A minibinder against the UPF0122 protein GX733_07150

A phenylalanine near the C-terminus of GX733_07150, a UPF0122 protein from a Tissierellia bacterium, dominated this site, with both helices of the 63-residue starting minibinder resting against it. All structures here were computed, and every verdict on binding came from a prediction rather than a measurement.

Target: MIKREMAGYYMDFYSALLTPKQREVLSLYVQEDLTLSEIAEDANVTRQGVHDVLRRALDKLEFYERHLGMVAQYHRQREMAFALRKTLSTESLRPESRQALEAFLKEWEE

Starting binder: MTKQEQFLEMVDEEIERLTRLIELAEMIRKDTGGNKEASEFIELLKKRREQAYKAKGVEVDED

Modelled complex:
């Protein structure tokens, strides 16, 4: 099961693939830091209903990460992008190549 | 739109993004005479694109 603090990274990539209810419950749990009881009150549903929705949402995030790996790869790609920038910081590049490098590195800017 | 269709659209967008990034990195590699970091990054991105193509066969739950 994905830890609460890691679920935010998975939501950044996969939230569009969740149902509206799954997104709502997960956002309240992860981003608003509400308890299951507080979410149940807010959504006018039972605490068990909230738990079931939340568990299914987290299971779906884990499924997508297993098959797509976007969270795991983002960190690796960002580290490689920083290494590339450093290596090329003193290189004499043609203007097109300098622009390409800047456009390329922008992909991993926070 | 179904979850399967949303998933495939997301995968297609990732493939297009990776293709553009590979093209940019190839320009950099060529201009630098085969810079090692650029070459390794291109290899990583190409492997990611292959993984994305394979993911198109994944069946997702609609609910």
């Amino acid at each position: 099961m994905i830890k609460r603090e890691m679920a935010g990274y998975y939501m950044d990539f996969y939230s569009a693939l969740l149902t509206p209810k799954q997104r709502e419950v997960l956002s309240l749990y992860v981003q608003e830091d509400l308890t299951l009881s507080e979410i149940a009150e807010d959504a006018n549903v039972t605490r068990q209903g909230v738990h079931d929705v939340l568990r299914r949402a987290l299971d779906k995030l884990e499924f997508y990460e297993r098959h797509l790996g976007m969270v795991a790869q983002y960190h690796r790609q960002r580290e490689m992008a920083f290494a590339l920038r450093k290596t090329l910081s003193t290189e004499s590049l043609r203007p097109e190549s300098r622009q390409a490098l800047e456009a390329f590195l922008k992909e991993w800017e926070e | 739109m179904t979850k399967q269709e949303q998933f495939l659209e997301m995968v297609d967008e990732e493939i297009e993004r990776l293709t553009r990034l590979i093209e940019l990195a190839e320009m950099i590699r060529k201009d630098t005479g085969g810079n090692k970091e650029a070459s390794e990054f291109i290899e990583l991105l190409k492997k990611r694109r292959e993984q994305a193509y394979k993911a198109k066969g994944v069946e997702v739950d609609e609910d």

That residue, target Phe104, met Leu21, Leu24 and Ala25 from the binder's first helix and Phe41 and Leu45 from its second. Farther along, binder Phe7 and Met10 covered a patch formed by target Tyr14, Leu17, Tyr64, Leu68 and Met70. Mutations always refer to the binder.

1. The Met10Lys, Glu37Met and Glu40Lys variant was predicted to bind far less tightly than the starting design. Lys10 abandoned methionine's packing against target Tyr14, Leu17 and Met70, while Met37 kept target Leu84 but lost Thr87. Position 40 had scarcely been involved. Putting a charge into a hydrophobic patch seemed the likeliest cost.

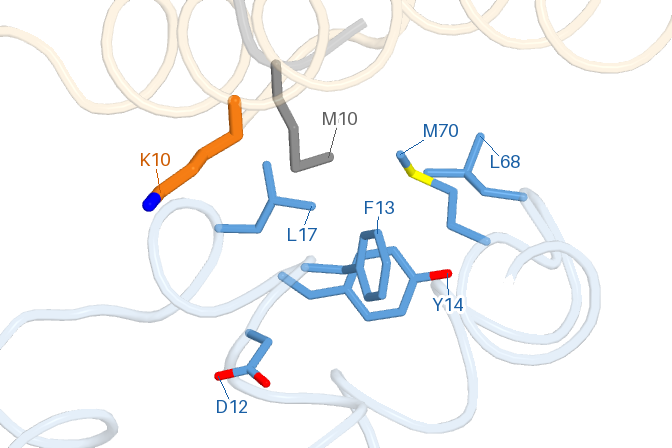
Met10Lys, with the old side chain gray, the new one orange and target residues, including Tyr14, Leu17 and Met70, blue. Each close-up shows one of several predicted models, with close polar atoms joined by dashes; only those that persist from model to model count as bonds in the text.

2. Gln6Glu, Phe41Ala and Arg48Gln together had a positive effect on predicted binding and were carried forward. Gln48 traded a hydrogen bond to the backbone of target Leu68 for one to Gln77, and position 6 stayed peripheral. Surprisingly, Ala41 retained only target Met80, surrendering Gln77, Ala81, Phe104 and Trp108. The other mutations may have outweighed that loss.

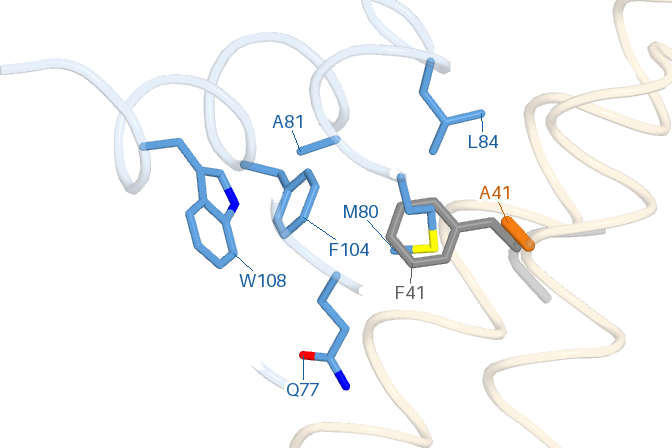
Phe41Ala beside target Met80, Phe104 and Trp108.

3. Glu6Gln, Ala55His and Glu59Leu appeared to compromise modelled binding severely. His55, late in the second helix, lay against target Leu68 as alanine had, Gln6 settled onto target Ala16, and Leu59 lost a glancing contact with target Phe63. These small changes explained little, although the first helix also lost contacts with target Tyr14, Leu17 and Tyr64.

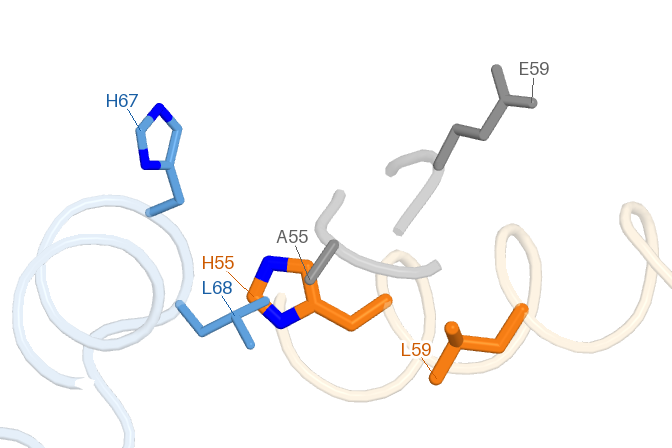
Ala55His and Glu59Leu, with target His67 and Leu68.

4. The Thr32Ser and Ala38Leu variant performed on par with the best design so far in the prediction and was not kept. The smaller Ser32 withdrew from target Glu91, while Leu38 reached target Leu84. The two changes may have cancelled, or neither mattered much.

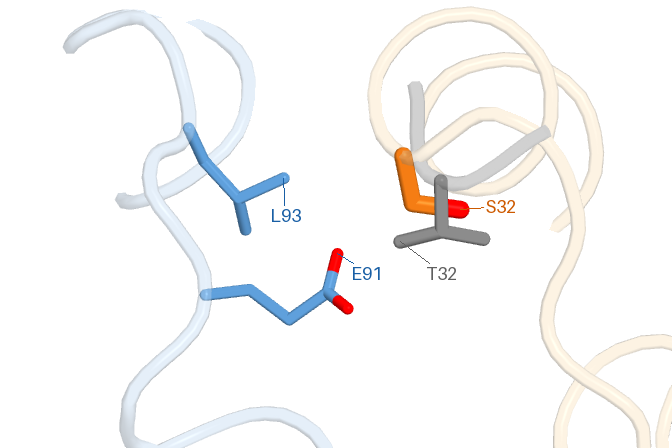
Thr32Ser near target Glu91 and Leu93.

5. With Leu18Ala and Asp63Asn, predicted affinity was badly compromised. Position 18 only grazed target Gln77 either way, but neutralizing the binder's last side chain removed a salt bridge to target Arg56, and a backbone hydrogen bond to target Lys60 went too. The tail may need its acidic side chain to hold this basic patch.

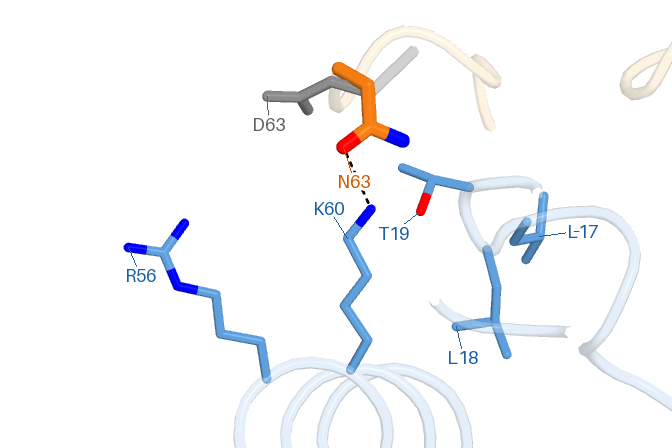
Asp63Asn with target Thr19, Arg56 and Lys60.

6. For the binder carrying Ala41Gly and Glu59Val, computed association was strongly disfavored. Gly41 nearly lost target Met80, and Val59 found no stable partner. Glycine may have loosened the second helix, though this was also another large setback involving a hydrophobic replacement for binder Glu59.

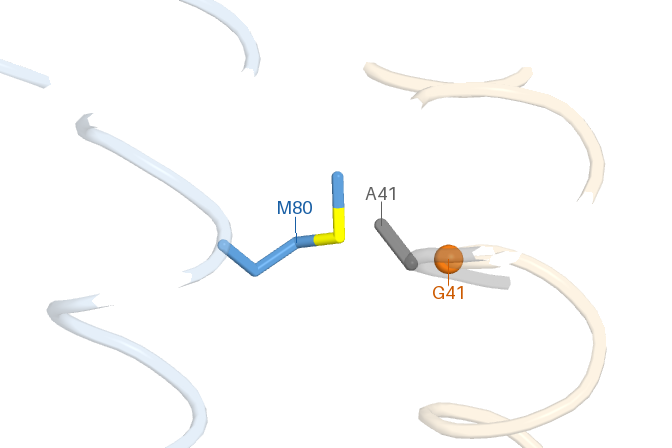
Ala41Gly beside target Met80.

7. The Leu21Ala, Ile28Tyr and Asp61Asn variant was expected to bind about as tightly as the best design so far, which stayed in place. Ala21 still touched target Phe104, and Tyr28 kept target Leu84 and Leu101 while losing Thr87. Asn61 replaced a salt bridge to target Arg56 with a hydrogen bond. Retaining most partners probably explained the tolerance.

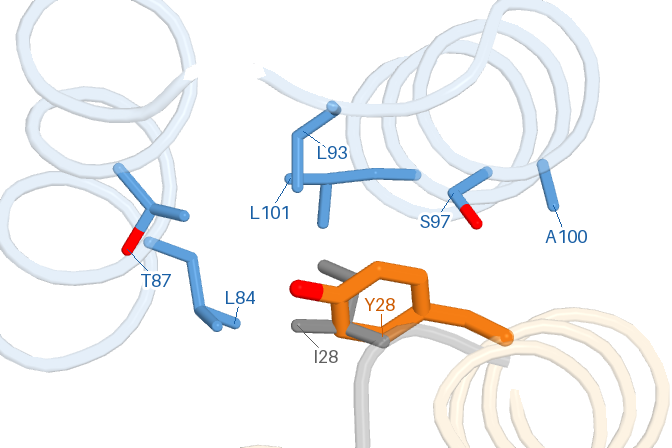
Ile28Tyr among target Leu84, Thr87 and Leu101.

8. The computed effect of Arg17Leu and Leu21Ile was strongly negative. Both new side chains lay against target Phe104 and Trp108, but arginine's hydrogen bond to target Gln77 disappeared, as did first-helix contacts with target Tyr14, Leu17 and Tyr64. Extra hydrophobic contact mid-helix may have come at the expense of the fit elsewhere.

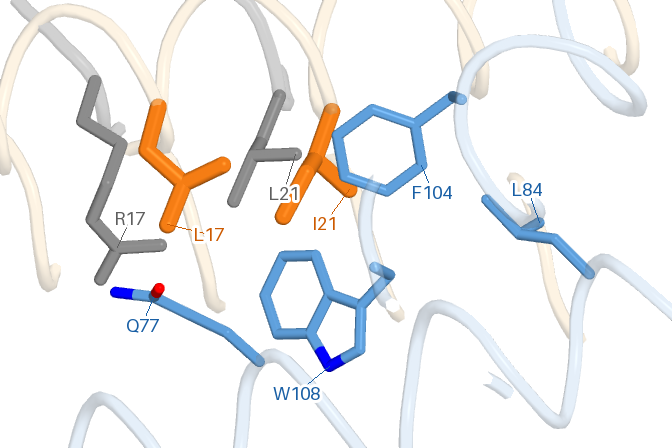
Arg17Leu and Leu21Ile with target Gln77, Phe104 and Trp108.

9. Ile28Thr with Ala41Met appeared neutral in the model, and neither was kept. Met41 reached target Gln77, Ala81 and Phe104 as well as Met80, whereas the smaller, more polar Thr28 gave up packing against target Leu84, Thr87 and Leu101. A gain at one position plausibly paid for a loss at the other.

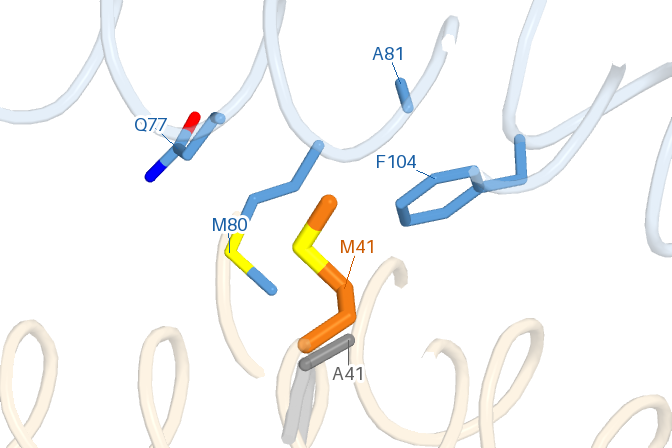
Ala41Met among target Gln77, Met80, Ala81 and Phe104.

10. The Asn35Gln, Gln48Arg and Gln51Met variant was predicted to perform far worse than the best design so far. It could not be placed reliably, so its contacts were unknown. All three original amides had made hydrogen bonds: Asn35 to target Glu91, Gln48 to target Gln77, and Gln51 to target Gln73 and the His67 backbone. Disturbing them together may have been too much.

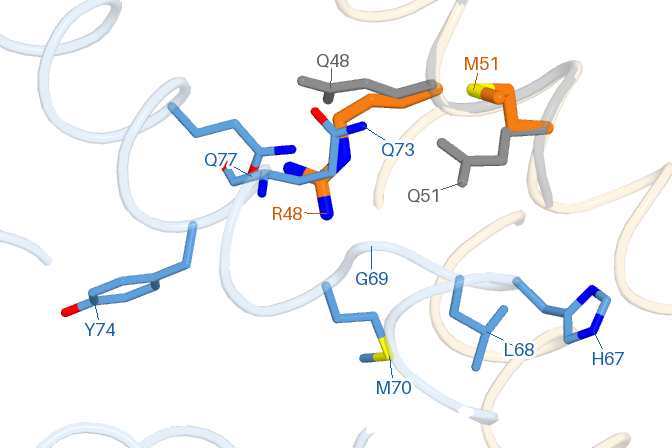
Gln48Arg and Gln51Met laid onto the earlier design's pose, near target His67, Gln73 and Gln77.

11. Met10Phe and Leu44His improved predicted affinity, and both were carried forward. Phe10 kept target Tyr14, Leu17 and Met70 and added Leu68, as might be expected of a broad ring on a hydrophobic patch. Where leucine had met only target Arg76, His44 also reached Gln73, Gln77 and Met80. Either mutation could have supplied the gain.

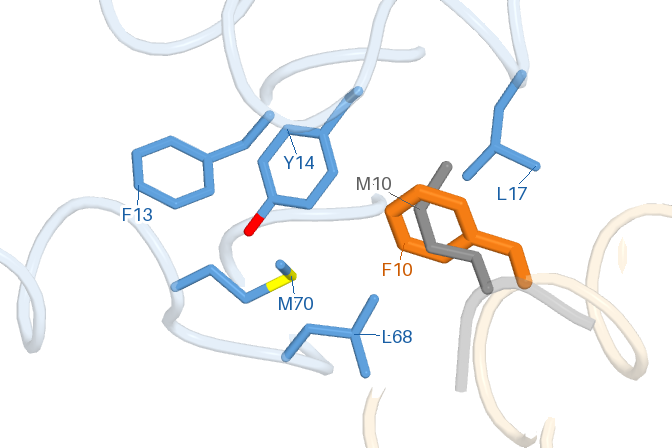
Met10Phe among target Tyr14, Leu17, Leu68 and Met70.

12. With Arg17Phe, Asp31Ile and Glu59Leu, modelled association was heavily disfavored, and no trustworthy arrangement of the complex emerged. Binder Arg17 had formed a salt bridge with target Glu107, and binder Asp31 had held target Arg94 and Ser97 through a salt bridge and hydrogen bonds. Hydrophobic side chains could supply none of these, which probably contributed.

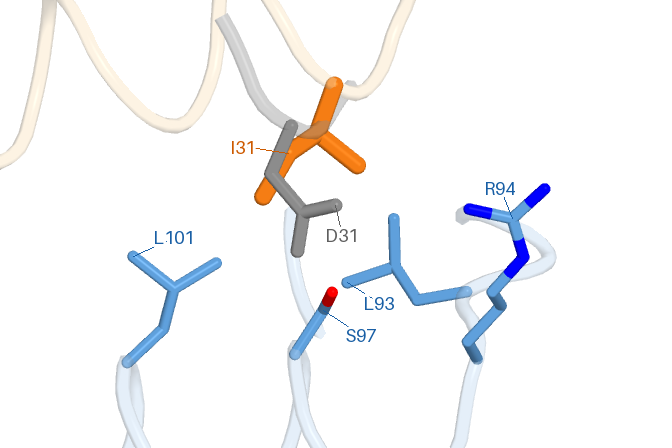
Asp31Ile beside target Arg94 and Ser97.

13. The Lys3Gln, Leu24Met and Ala41Phe variant was predicted to bind more tightly and became the best design so far. Gln3 replaced a like-charge approach to target Lys60 with a hydrogen bond. Met24 kept target Ala103 and Phe104, and the restored Phe41 again filled the space among target Gln77, Met80, Ala81, Phe104 and Trp108. Relieved repulsion and fuller packing were both plausible causes.

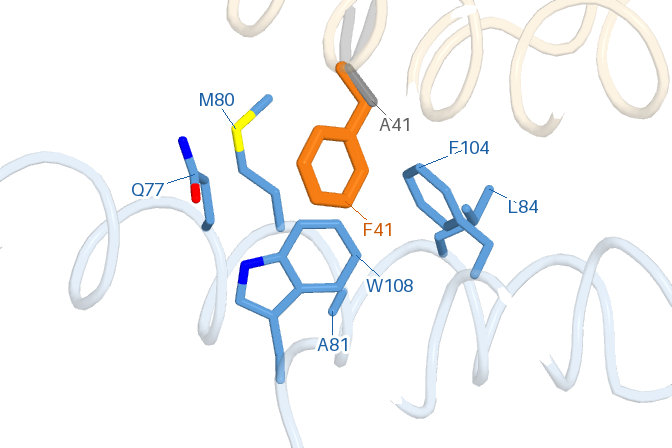
Ala41Phe among target Gln77, Met80, Phe104 and Trp108.

14. Glu6Gln and His44Leu had a neutral effect on computed binding and were set aside. Position 6 still only brushed target Leu17. Leu44 preserved packing against target Arg76, Gln77 and Met80 without histidine's hydrogen bonds to Gln73 and Gln77. Those bonds therefore looked dispensable, hinting that binder Phe10 had mattered more in variant 11.

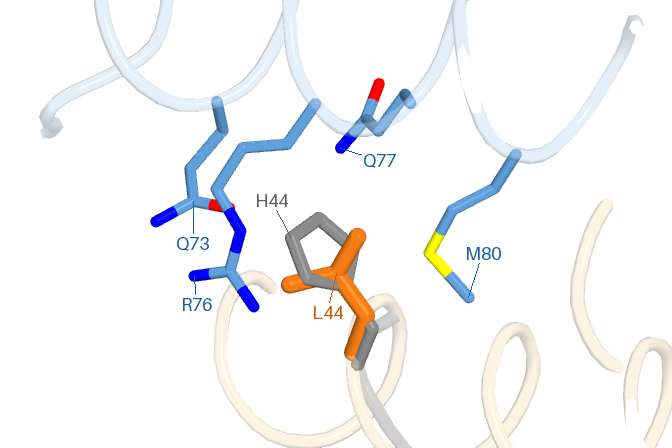
His44Leu with target Gln73, Arg76, Gln77 and Met80.

15. Met27Tyr, Gln51Tyr and Asp63Leu appeared to weaken predicted binding. Tyr27 moved from target Glu96 to Ala100, and Tyr51 shifted its hydrogen bond from the backbone of target His67 to that of Arg66. Leu63 found target Phe63 and Tyr64 but forfeited salt bridges to Arg56 and Lys60 and a hydrogen bond to Gln22, probably a poor exchange.

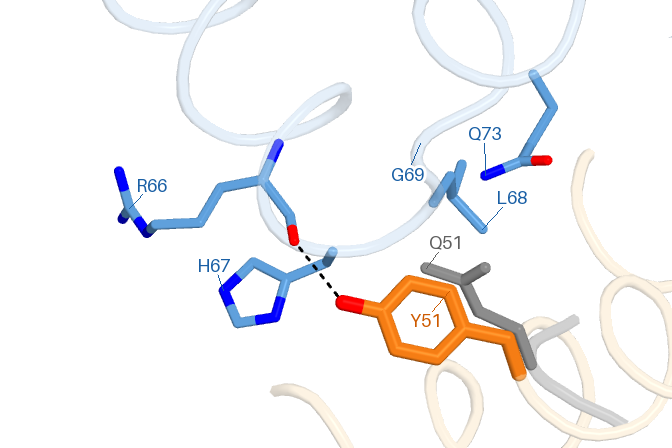
Gln51Tyr near target Arg66, His67 and Leu68.

16. The Glu6Phe, Asp31Glu and Val60Ser variant fared worse in the calculation than the best design so far. Positions 6 and 60 remained marginal. Glu31 kept the hydrogen bond to target Ser97 but lost every interaction with Arg94, suggesting that side-chain length mattered as well as charge. The binder's tail also lost its salt bridge to target Arg56.

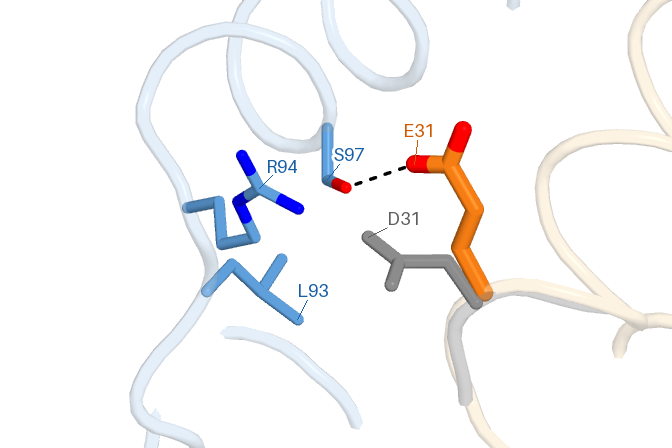
Asp31Glu beside target Leu93, Arg94 and Ser97.

17. For Gln3His, Met24Leu and Ala25His, expected affinity was reduced. His3 lost the hydrogen bond to target Lys60, while Leu24 and His25 both stayed against target Phe104. The bulkier His25 may have displaced the helix, since binder Arg17 and Leu21 both let go of target Glu107.

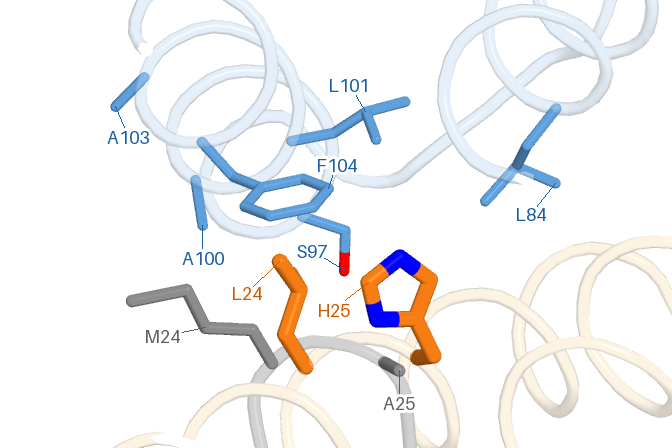
Met24Leu and Ala25His with target Ala100, Ala103 and Phe104.

18. For the binder carrying Phe7Leu, Phe10Thr and Asp63Thr, predicted association was disfavored relative to the best design so far. Leu7 left target Tyr64 for Leu17 and Leu68, and Thr10 retained only target Met70. Thr63 hydrogen-bonded to target Arg56 and Lys60 but could not form salt bridges. Lost aromatic packing and lost charge could both have contributed.

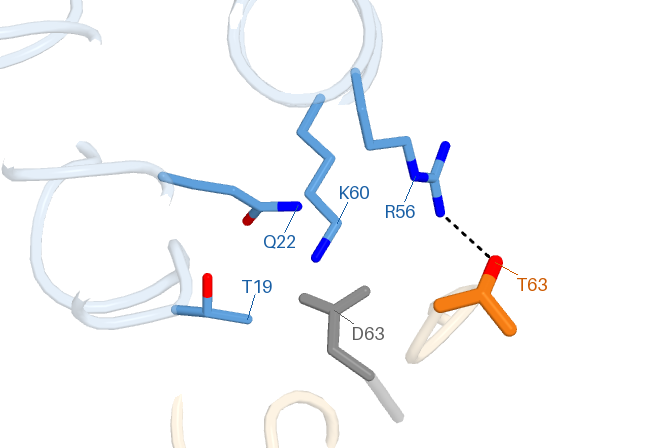
Asp63Thr with target Thr19, Gln22, Arg56 and Lys60.

Variant 13 was the best overall and was predicted to bind far better than the start. It carried Lys3Gln, Gln6Glu, Met10Phe, Leu24Met, Leu44His and Arg48Gln, with Phe41 removed and later restored.

Final binder: MTQQEEFLEFVDEEIERLTRLIEMAEMIRKDTGGNKEASEFIEHLKKQREQAYKAKGVEVDED

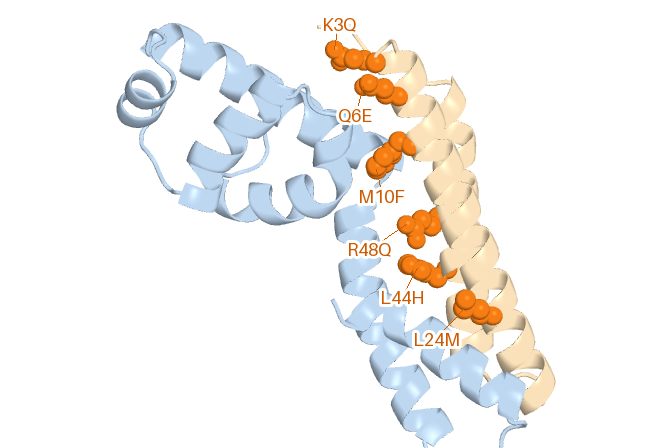
The final complex, with the target pale blue, the binder pale orange and side chains that differ from the start as orange spheres.

Because mutations always came in groups, preferences at single positions remained inferences. The predictions favored a binder that covered two hydrophobic areas. One took phenylalanines at binder positions 7 and 10, against target Tyr64 and the patch around Leu17 and Met70. The other, around target Phe104 and Trp108, took nonpolar side chains at binder positions 21, 24 and 45, a small one at 25, and phenylalanine at 41, although an improved design had managed with alanine there. Position 44 accepted histidine or leucine.

Around these areas, the predictions favored matched polar partners: binder Arg17 for target Glu107, binder Asp31 for target Arg94 and Ser97, and binder Asp63 for target Arg56 and Lys60. Glutamines at binder positions 3, 48 and 51 supplied hydrogen bonds to target Lys60, Gln77 and the His67 backbone, respectively. On the binder, the results argued against lysine or threonine at 10, glycine at 41, a longer acid at 31, a neutral side chain at 63, and hydrophobic replacements at 17, 31 or 59, the last for reasons the contacts did not explain.